User: What is the target, and where is the site?

Model: It is a Clp R domain-containing protein from a Vulcanimicrobiota bacterium, possibly just one domain of it. The site spans several helices, a short strand and nearby loops. All structures and outcomes here are computed, not measured.

User: The target sequence is: MTDSDQIRLGDDLLGVMRTAVTIAIWHGAEFVAPPHLLLALLTDSRVGPAIDPLVPRERIDKAAEDAAKKLPEVLEIPEGALPGDEQPPFARYDTLAFRSQDGERTLYLDAEAQRVFVEGARRAGEVYHAKHLVYGFTAEAVKERDLLDLFGSDPQGVAAAVDGL

The starting minibinder is: SLNELLSRLTNGGEPDEFHVSMSGESPEEQFAAHARAIEVLSNEQAERYIDVLENAGLGVAPEVIARLRRLLEEQKRQ

Predicted starting complex, target first:
Amino acid sequence: MTDSDQIRLGDDLLGVMRTAVTIAIWHGAEFVAPPHLLLALLTDSRVGPAIDPLVPRERIDKAAEDAAKKLPEVLEIPEGALPGDEQPPFARYDTLAFRSQDGERTLYLDAEAQRVFVEGARRAGEVYHAKHLVYGFTAEAVKERDLLDLFGSDPQGVAAAVDGL
Amino acid sequence: SLNELLSRLTNGGEPDEFHVSMSGESPEEQFAAHARAIEVLSNEQAERYIDVLENAGLGVAPEVIARLRRLLEEQKRQ
């Protein structure tokens, strides 16, 4: 049995992801990085107000700029790139990517952003909402100093702020 | 496994890729989706954000772009 196992991406989460891609593009980034995701969460109408007073905005802004300057790290090198015409270099089964509507741009999540997104999916129920991406962030932040720095050292407080949403 | 989890995700596209699109949304819905970002971002960031929405093929209607620019201009006067 079958379709009962599906996790639907909620409209709020899709909006956050679209905003994160927009933020990454304006920075000239080749990948969506964790600070781009976090800035996008701040723009969500419910999650944003809940976590905004708890996170160090100036540090997040700086991290988003710095992330755009790094060489991207992906989980795996694309395999099975099609011969012939232009092929996406990162179109892999296990690599998350977002494409613009006109198909001219593809942005992938870097490895750390992908771990955050995947951890959010593990915590979601039938619908993956923006608050679950917060949970993915806070779960990874206890393991990673660069993520912890984005929260000003209180990921548990940030997670608690979205529990009621 | 990771592959099993990714295969469960759905948004009407491929399980391991997502299409960034505003297709099918009304101009009012598009405006609402981005107006909060204009309020949260600094004026400089918001200008860059709107420029990307206009020029990166993201499907945002020109009338929405004009409304977002007016919103930003109003915020600058405060």

What happens with binder changes Val20 to Tyr, Arg36 to Gln, Arg48 to Trp and Ala56 to Gln?

Model: On the target, Val20 contacts Arg18 and Phe98, Arg36 grazes Thr43 and Asp44, Arg48 meets Trp26, and Ala56 meets Ile25. Predicted affinity is far lower. No reliable pose emerges, so the cause is unclear.

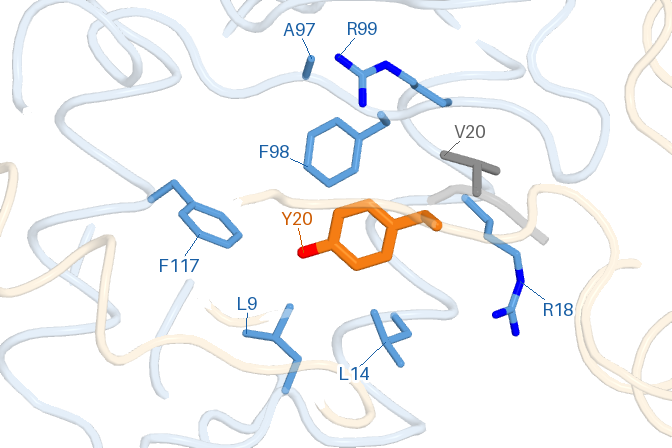
Binder Val20 to Tyr near target Arg18 and Phe98, with the old side chain gray, the new orange and target residues blue. The close-ups each come from a single predicted structure, whose polar contacts are dashed; the discussion ignores those that don't recur across predictions.

User: What about Leu2 to Arg, Thr10 to Pro and Ser21 to Asp?

Model: Leu2 touches target Val118, Thr10 pairs with the backbone of target Ile7 and Leu9, and Ser21's backbone hydrogen-bonds to target Arg18. The trio is predicted to stabilize the complex and becomes the incumbent. Arg2 forms a salt bridge with target Asp94, Pro10 rests against target Leu9, and Asp21 keeps the backbone bond. Their contributions cannot be separated.

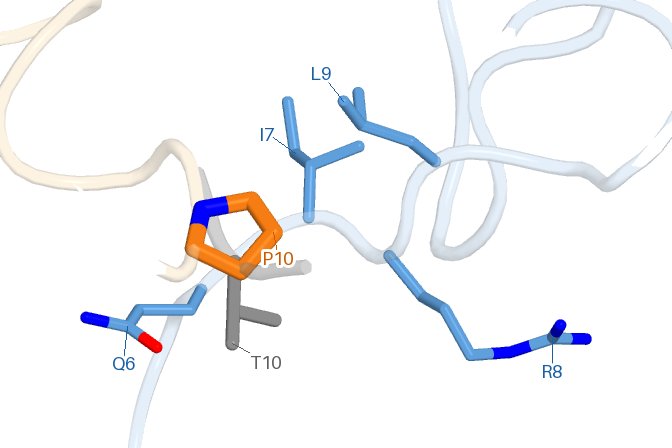
Thr10 to Pro beside target Ile7, Arg8 and Leu9.

User: Phe18 to Leu, His19 to Glu and Val40 to Tyr?

Model: On the target, Phe18 contacts Leu9 and Leu96, His19 hydrogen-bonds to Arg99, and Val40 touches Leu42 and Thr43. Predicted affinity is about unchanged, so the incumbent stays. Leu18 keeps its partners, Glu19 forms a salt bridge with Arg99, and Tyr40 hydrogen-bonds to target Asp52. Desolvating these polar groups may offset the gains.

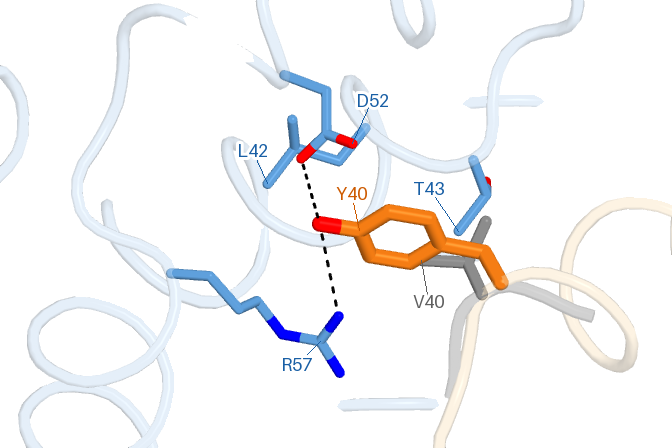
Val40 to Tyr with target Leu42, Thr43, Asp52 and Arg57.

User: Arg2 to Trp?

Model: Arg2 pairs with target Asp94. The change is predicted to destabilize the complex. Trp2 loses that salt bridge and lies against target Gln114, Arg115 and Val118, where its bulk may fit poorly.

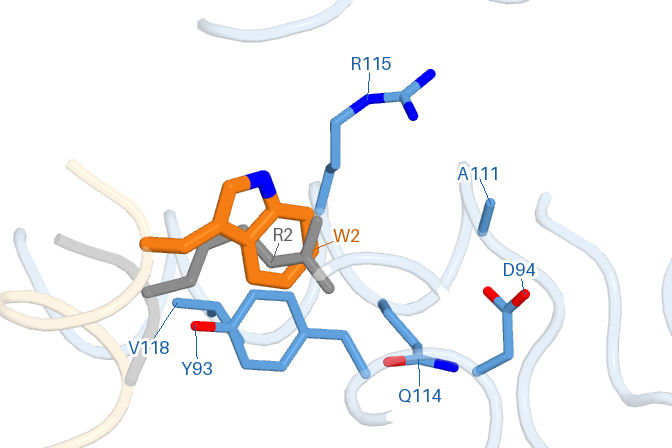
Arg2 to Trp near target Asp94, Gln114, Arg115 and Val118.

User: Asn3 to His, Pro10 to Val and Val20 to Leu?

Model: Asn3 has no lasting partner, Pro10 touches target Leu9, and Val20 contacts target Leu14 and Phe98. Predicted affinity falls sharply, with no dependable pose to explain why.

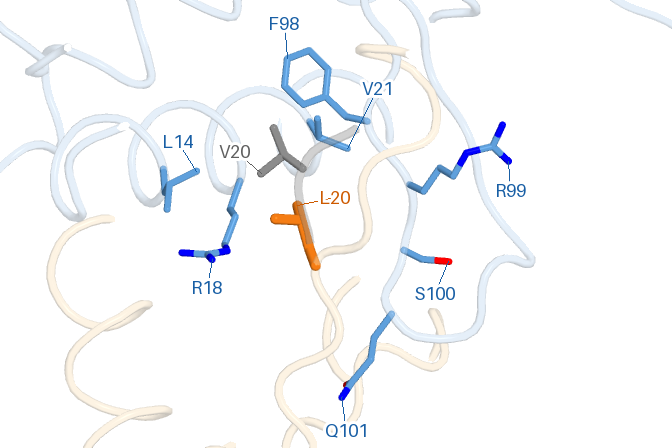
Val20 to Leu, overlaid on the earlier pose, near target Leu14 and Phe98.

User: Leu5 to Ile, Phe18 to Met, Met22 to Trp and Gly24 to Asp?

Model: On the target, Leu5 touches Arg122, Phe18 meets Leu9 and Leu96, Met22 spans Arg18, Val21 and the strand, and Gly24 brushes Arg18. Predicted affinity is higher, making this the incumbent.

The pose shifts. Ile5 adds target Val118 and Ala121, Met18 adds target Phe98, Trp22 keeps only Arg18, and Asp24 has no stable partner. Binder Met18 and Val20 both gain backbone bonds to target Arg99, so better strand pairing may contribute.

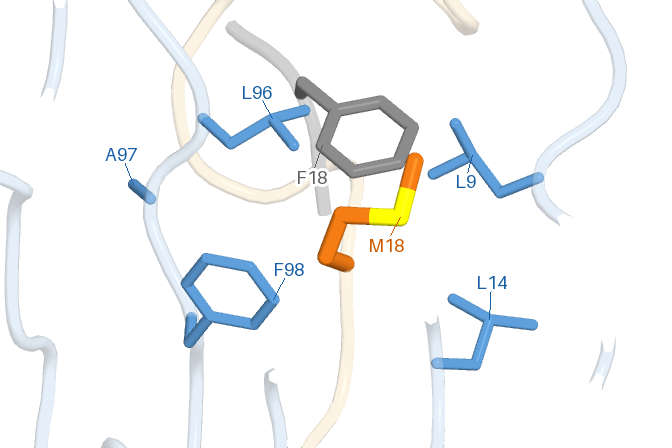
Phe18 to Met, with the old binder overlaid on the new pose, near target Leu9, Leu96 and Phe98.

User: Val20 to Phe?

Model: Val20 touches target Arg18 and Val21 and pairs with the backbone of target Arg99 and Gln101. Predicted affinity is lower. The ring reaches more of the target, but the Gln101 bond disappears, suggesting that bulk disturbs the strand pairing.

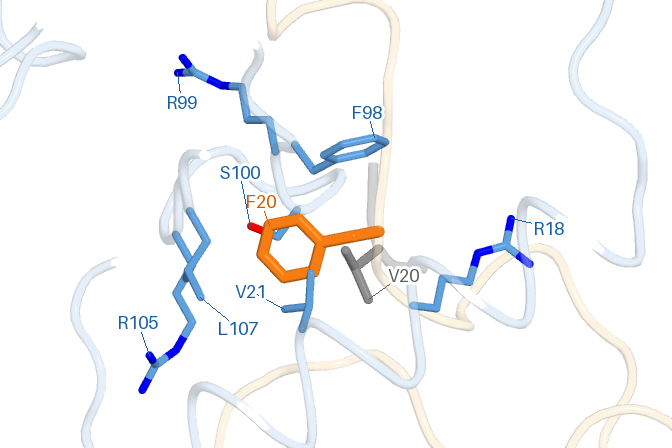
Val20 to Phe among target Arg18, Val21, Phe98 and Arg105.

User: Arg48 to Val?

Model: Arg48 lies against target Trp26. Valine is predicted to destabilize the complex. It still touches Trp26, so the contacts don't explain the result.

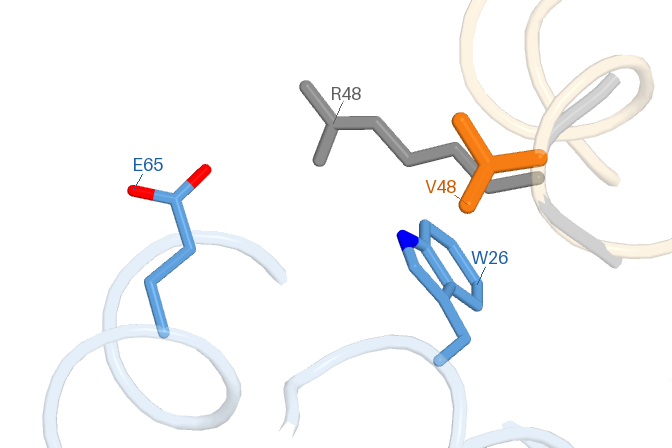
Arg48 to Val with target Trp26 and Glu65.

User: Leu53 to Ile?

Model: Leu53 sits against target Thr22. Predicted affinity is much lower. Ile53 only skims Thr22, and binder Leu41 loses target Trp26. Branching close to the backbone may disturb how this helix sits.

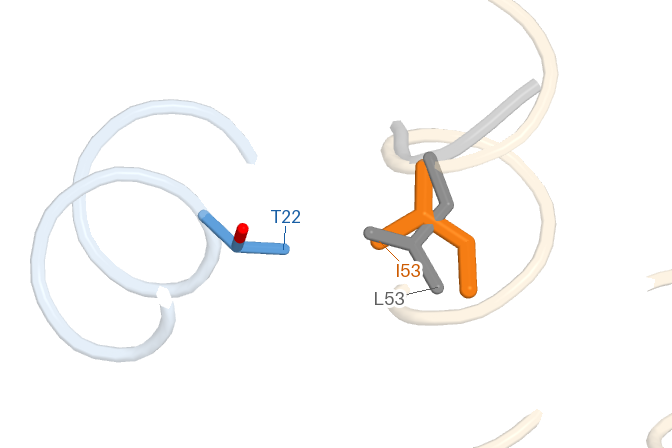
Leu53 to Ile beside target Thr22.

User: Asp16 to Gly?

Model: Asp16, in a loop just before the binder's strand, grazes target Ala97. This design is predicted to stabilize the complex and becomes the incumbent. Gly16 forms a backbone hydrogen bond with Ala97, while binder Met18 gains target Met17 and Phe117. Glycine's flexibility probably lets the strand pairing extend.

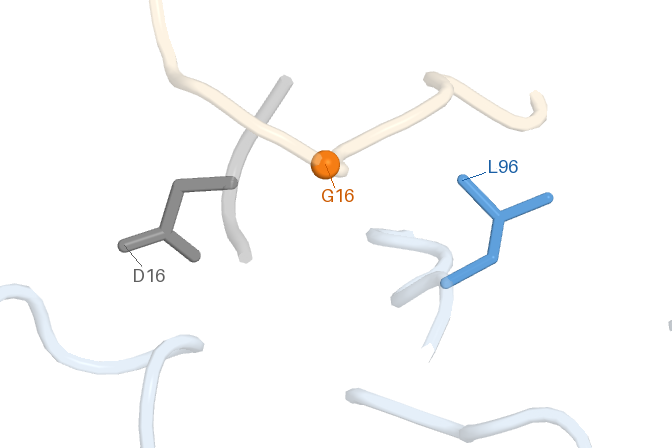
Asp16 to Gly, with the old binder overlaid on the new pose, near target Leu96.

User: Pro15 to Arg, Arg36 to Gln, Leu41 to Val and Arg48 to Lys?

Model: Pro15 has no regular partner. Arg36 hydrogen-bonds to the backbone of target Leu42, Thr43 and Asp44. Leu41 and Arg48 touch target Trp26, and Arg48 also pairs with target Glu65. Together the changes are predicted to destabilize the complex greatly. Arg15 brushes target Thr95, Gln36 loses the backbone bonds, Val41 leaves Trp26, and Lys48 lacks the salt bridge. Any of these losses could matter.

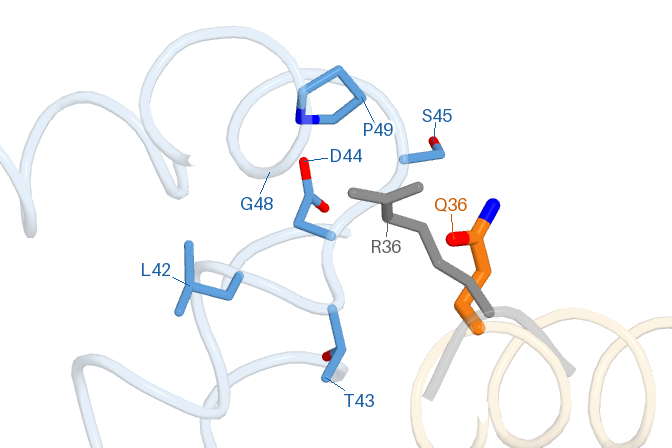
Arg36 to Gln near target Leu42, Thr43 and Asp44.

User: Leu53 to Ile, on this incumbent?

Model: Leu53 still contacts target Thr22. Predicted affinity is again far lower. Ile53 keeps that contact, but binder Arg48 loses target Glu65 and binder Tyr49 loses target Thr19, again suggesting a disturbed helix.

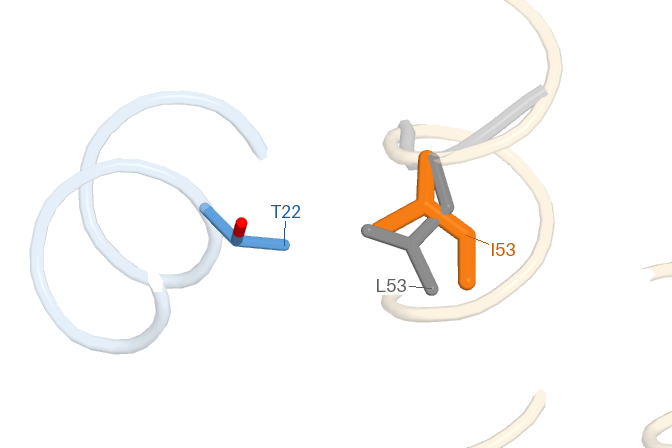
Leu53 to Ile next to target Thr22.

User: Arg2 to Ala?

Model: Arg2 now rests against target Gln114 and Val118. Predicted affinity holds about level, and the incumbent stays. Ala2 hardly reaches either residue, so those contacts probably contribute little.

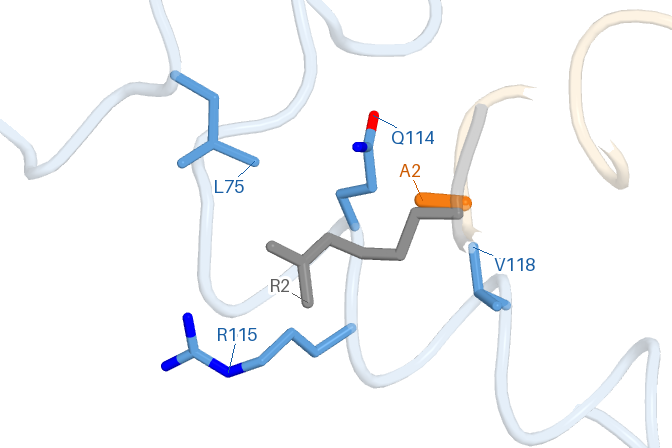
Arg2 to Ala near target Gln114 and Val118.

User: Glu17 to Asp, Arg48 to Leu and Ala56 to Ser?

Model: On the target, Glu17 touches Arg99, Arg48 meets Trp26 and Glu65, and Ala56 contacts Ile25 and Arg105. Predicted affinity drops steeply. The shorter Asp17 loses contact, Leu48 keeps only Trp26, and the polar Ser56 just grazes Ile25. The blame may be shared.

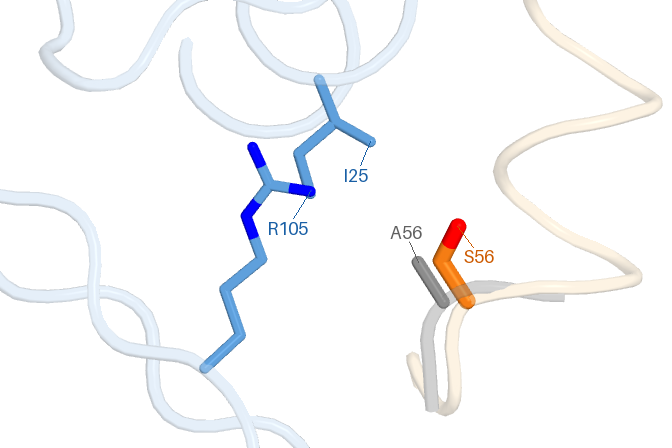
Ala56 to Ser with target Ile25 and Arg105.

User: Gly59 to Leu?

Model: Gly59 lightly touches target Gln101. Leucine is predicted to destabilize the complex severely. It contacts target Arg99, Ser100 and Gln101, but the pose shifts and binder Gly16 loses its bond to target Ala97. There is probably too little room for it in the earlier pose.

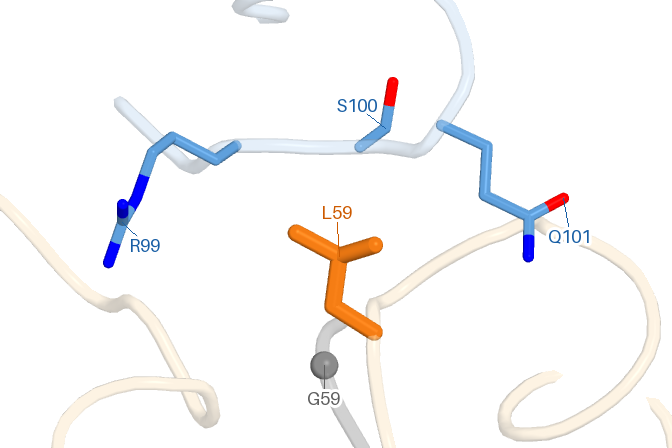
Gly59 to Leu beside target Arg99, Ser100 and Gln101.

User: Arg2 to Thr, Glu25 to Tyr, Val40 to Glu and Arg48 to Ile?

Model: On the target, Arg2 touches Gln114 and Val118, Glu25 pairs with Arg18, Val40 meets Leu42 and Thr43, and Arg48 engages Trp26 and Glu65. Predicted affinity is far lower, and the binder's placement is uncertain. Removing two salt bridges and putting a charge beside Leu42 are plausible causes.

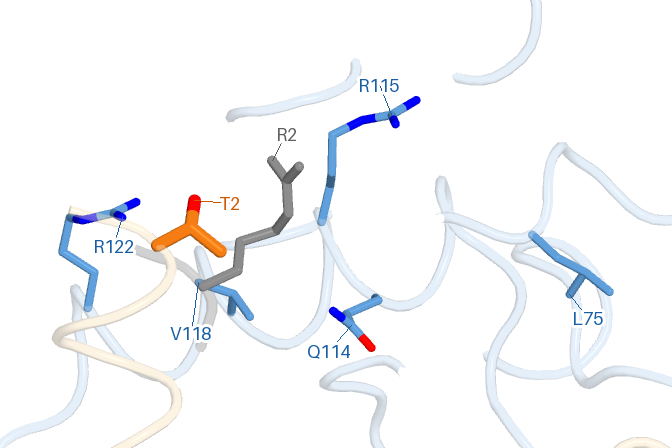
Arg2 to Thr near target Gln114 and Val118.

User: Arg2 to Tyr, Leu41 to Asn and Ala56 to Ser?

Model: On the target, Arg2 contacts Gln114 and Val118, Leu41 meets Trp26, and Ala56 touches Ile25 and Arg105. The set is predicted to destabilize the complex strongly. Tyr2 hydrogen-bonds to Gln114 and Asn41 to target Arg57, but Asn41 leaves Trp26 and Ser56 scarcely meets Ile25. The new bonds apparently cannot replace the nonpolar packing.

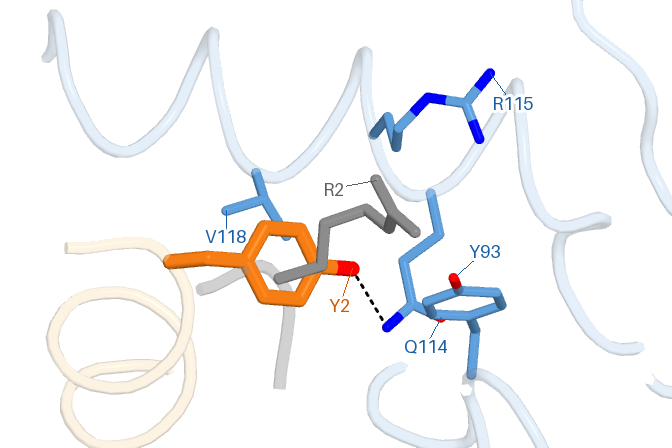
Arg2 to Tyr, with the old binder overlaid on the new pose, near target Gln114, Arg115 and Val118.

User: Which design is best overall?

Model: The incumbent from Asp16 to Gly, with predicted affinity far above the start. It also carries Arg2, Ile5, Pro10, Met18, Asp21, Trp22 and Asp24.

Its sequence is: SRNEILSRLPNGGEPGEMHVDWSDESPEEQFAAHARAIEVLSNEQAERYIDVLENAGLGVAPEVIARLRRLLEEQKRQ

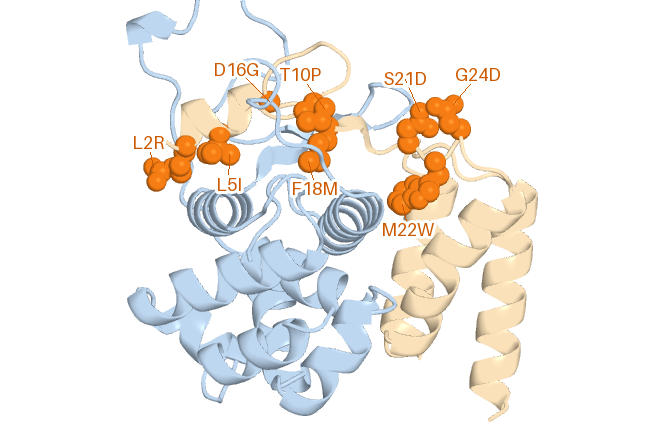
The final complex, with the target pale blue, the binder pale orange and changed side chains as orange spheres.

User: What does this target want from a binder?

Model: The predictions favor backbone pairing with target Ala97, Arg99 and Gln101, using flexible Gly16, hydrophobic Met18 and compact Val20. They also favor binder Leu41, Tyr49, Val52, Leu53 and Ala56 covering target Thr22, Ile25 and Trp26, with leucine preferred to isoleucine at 53.

Binder Arg48 pairs with target Glu65 and is favored over valine. Binder Arg36 bonds to the backbone around target Thr43, and binder Glu25 pairs with target Arg18, though neither is tested alone. Binder position 2 tolerates alanine.

The predictions disfavor bulky residues at binder positions 2, 20 and 59 and, less certainly, polar ones at 41 and 56. Added contacts tend not to help when they cost strand pairing.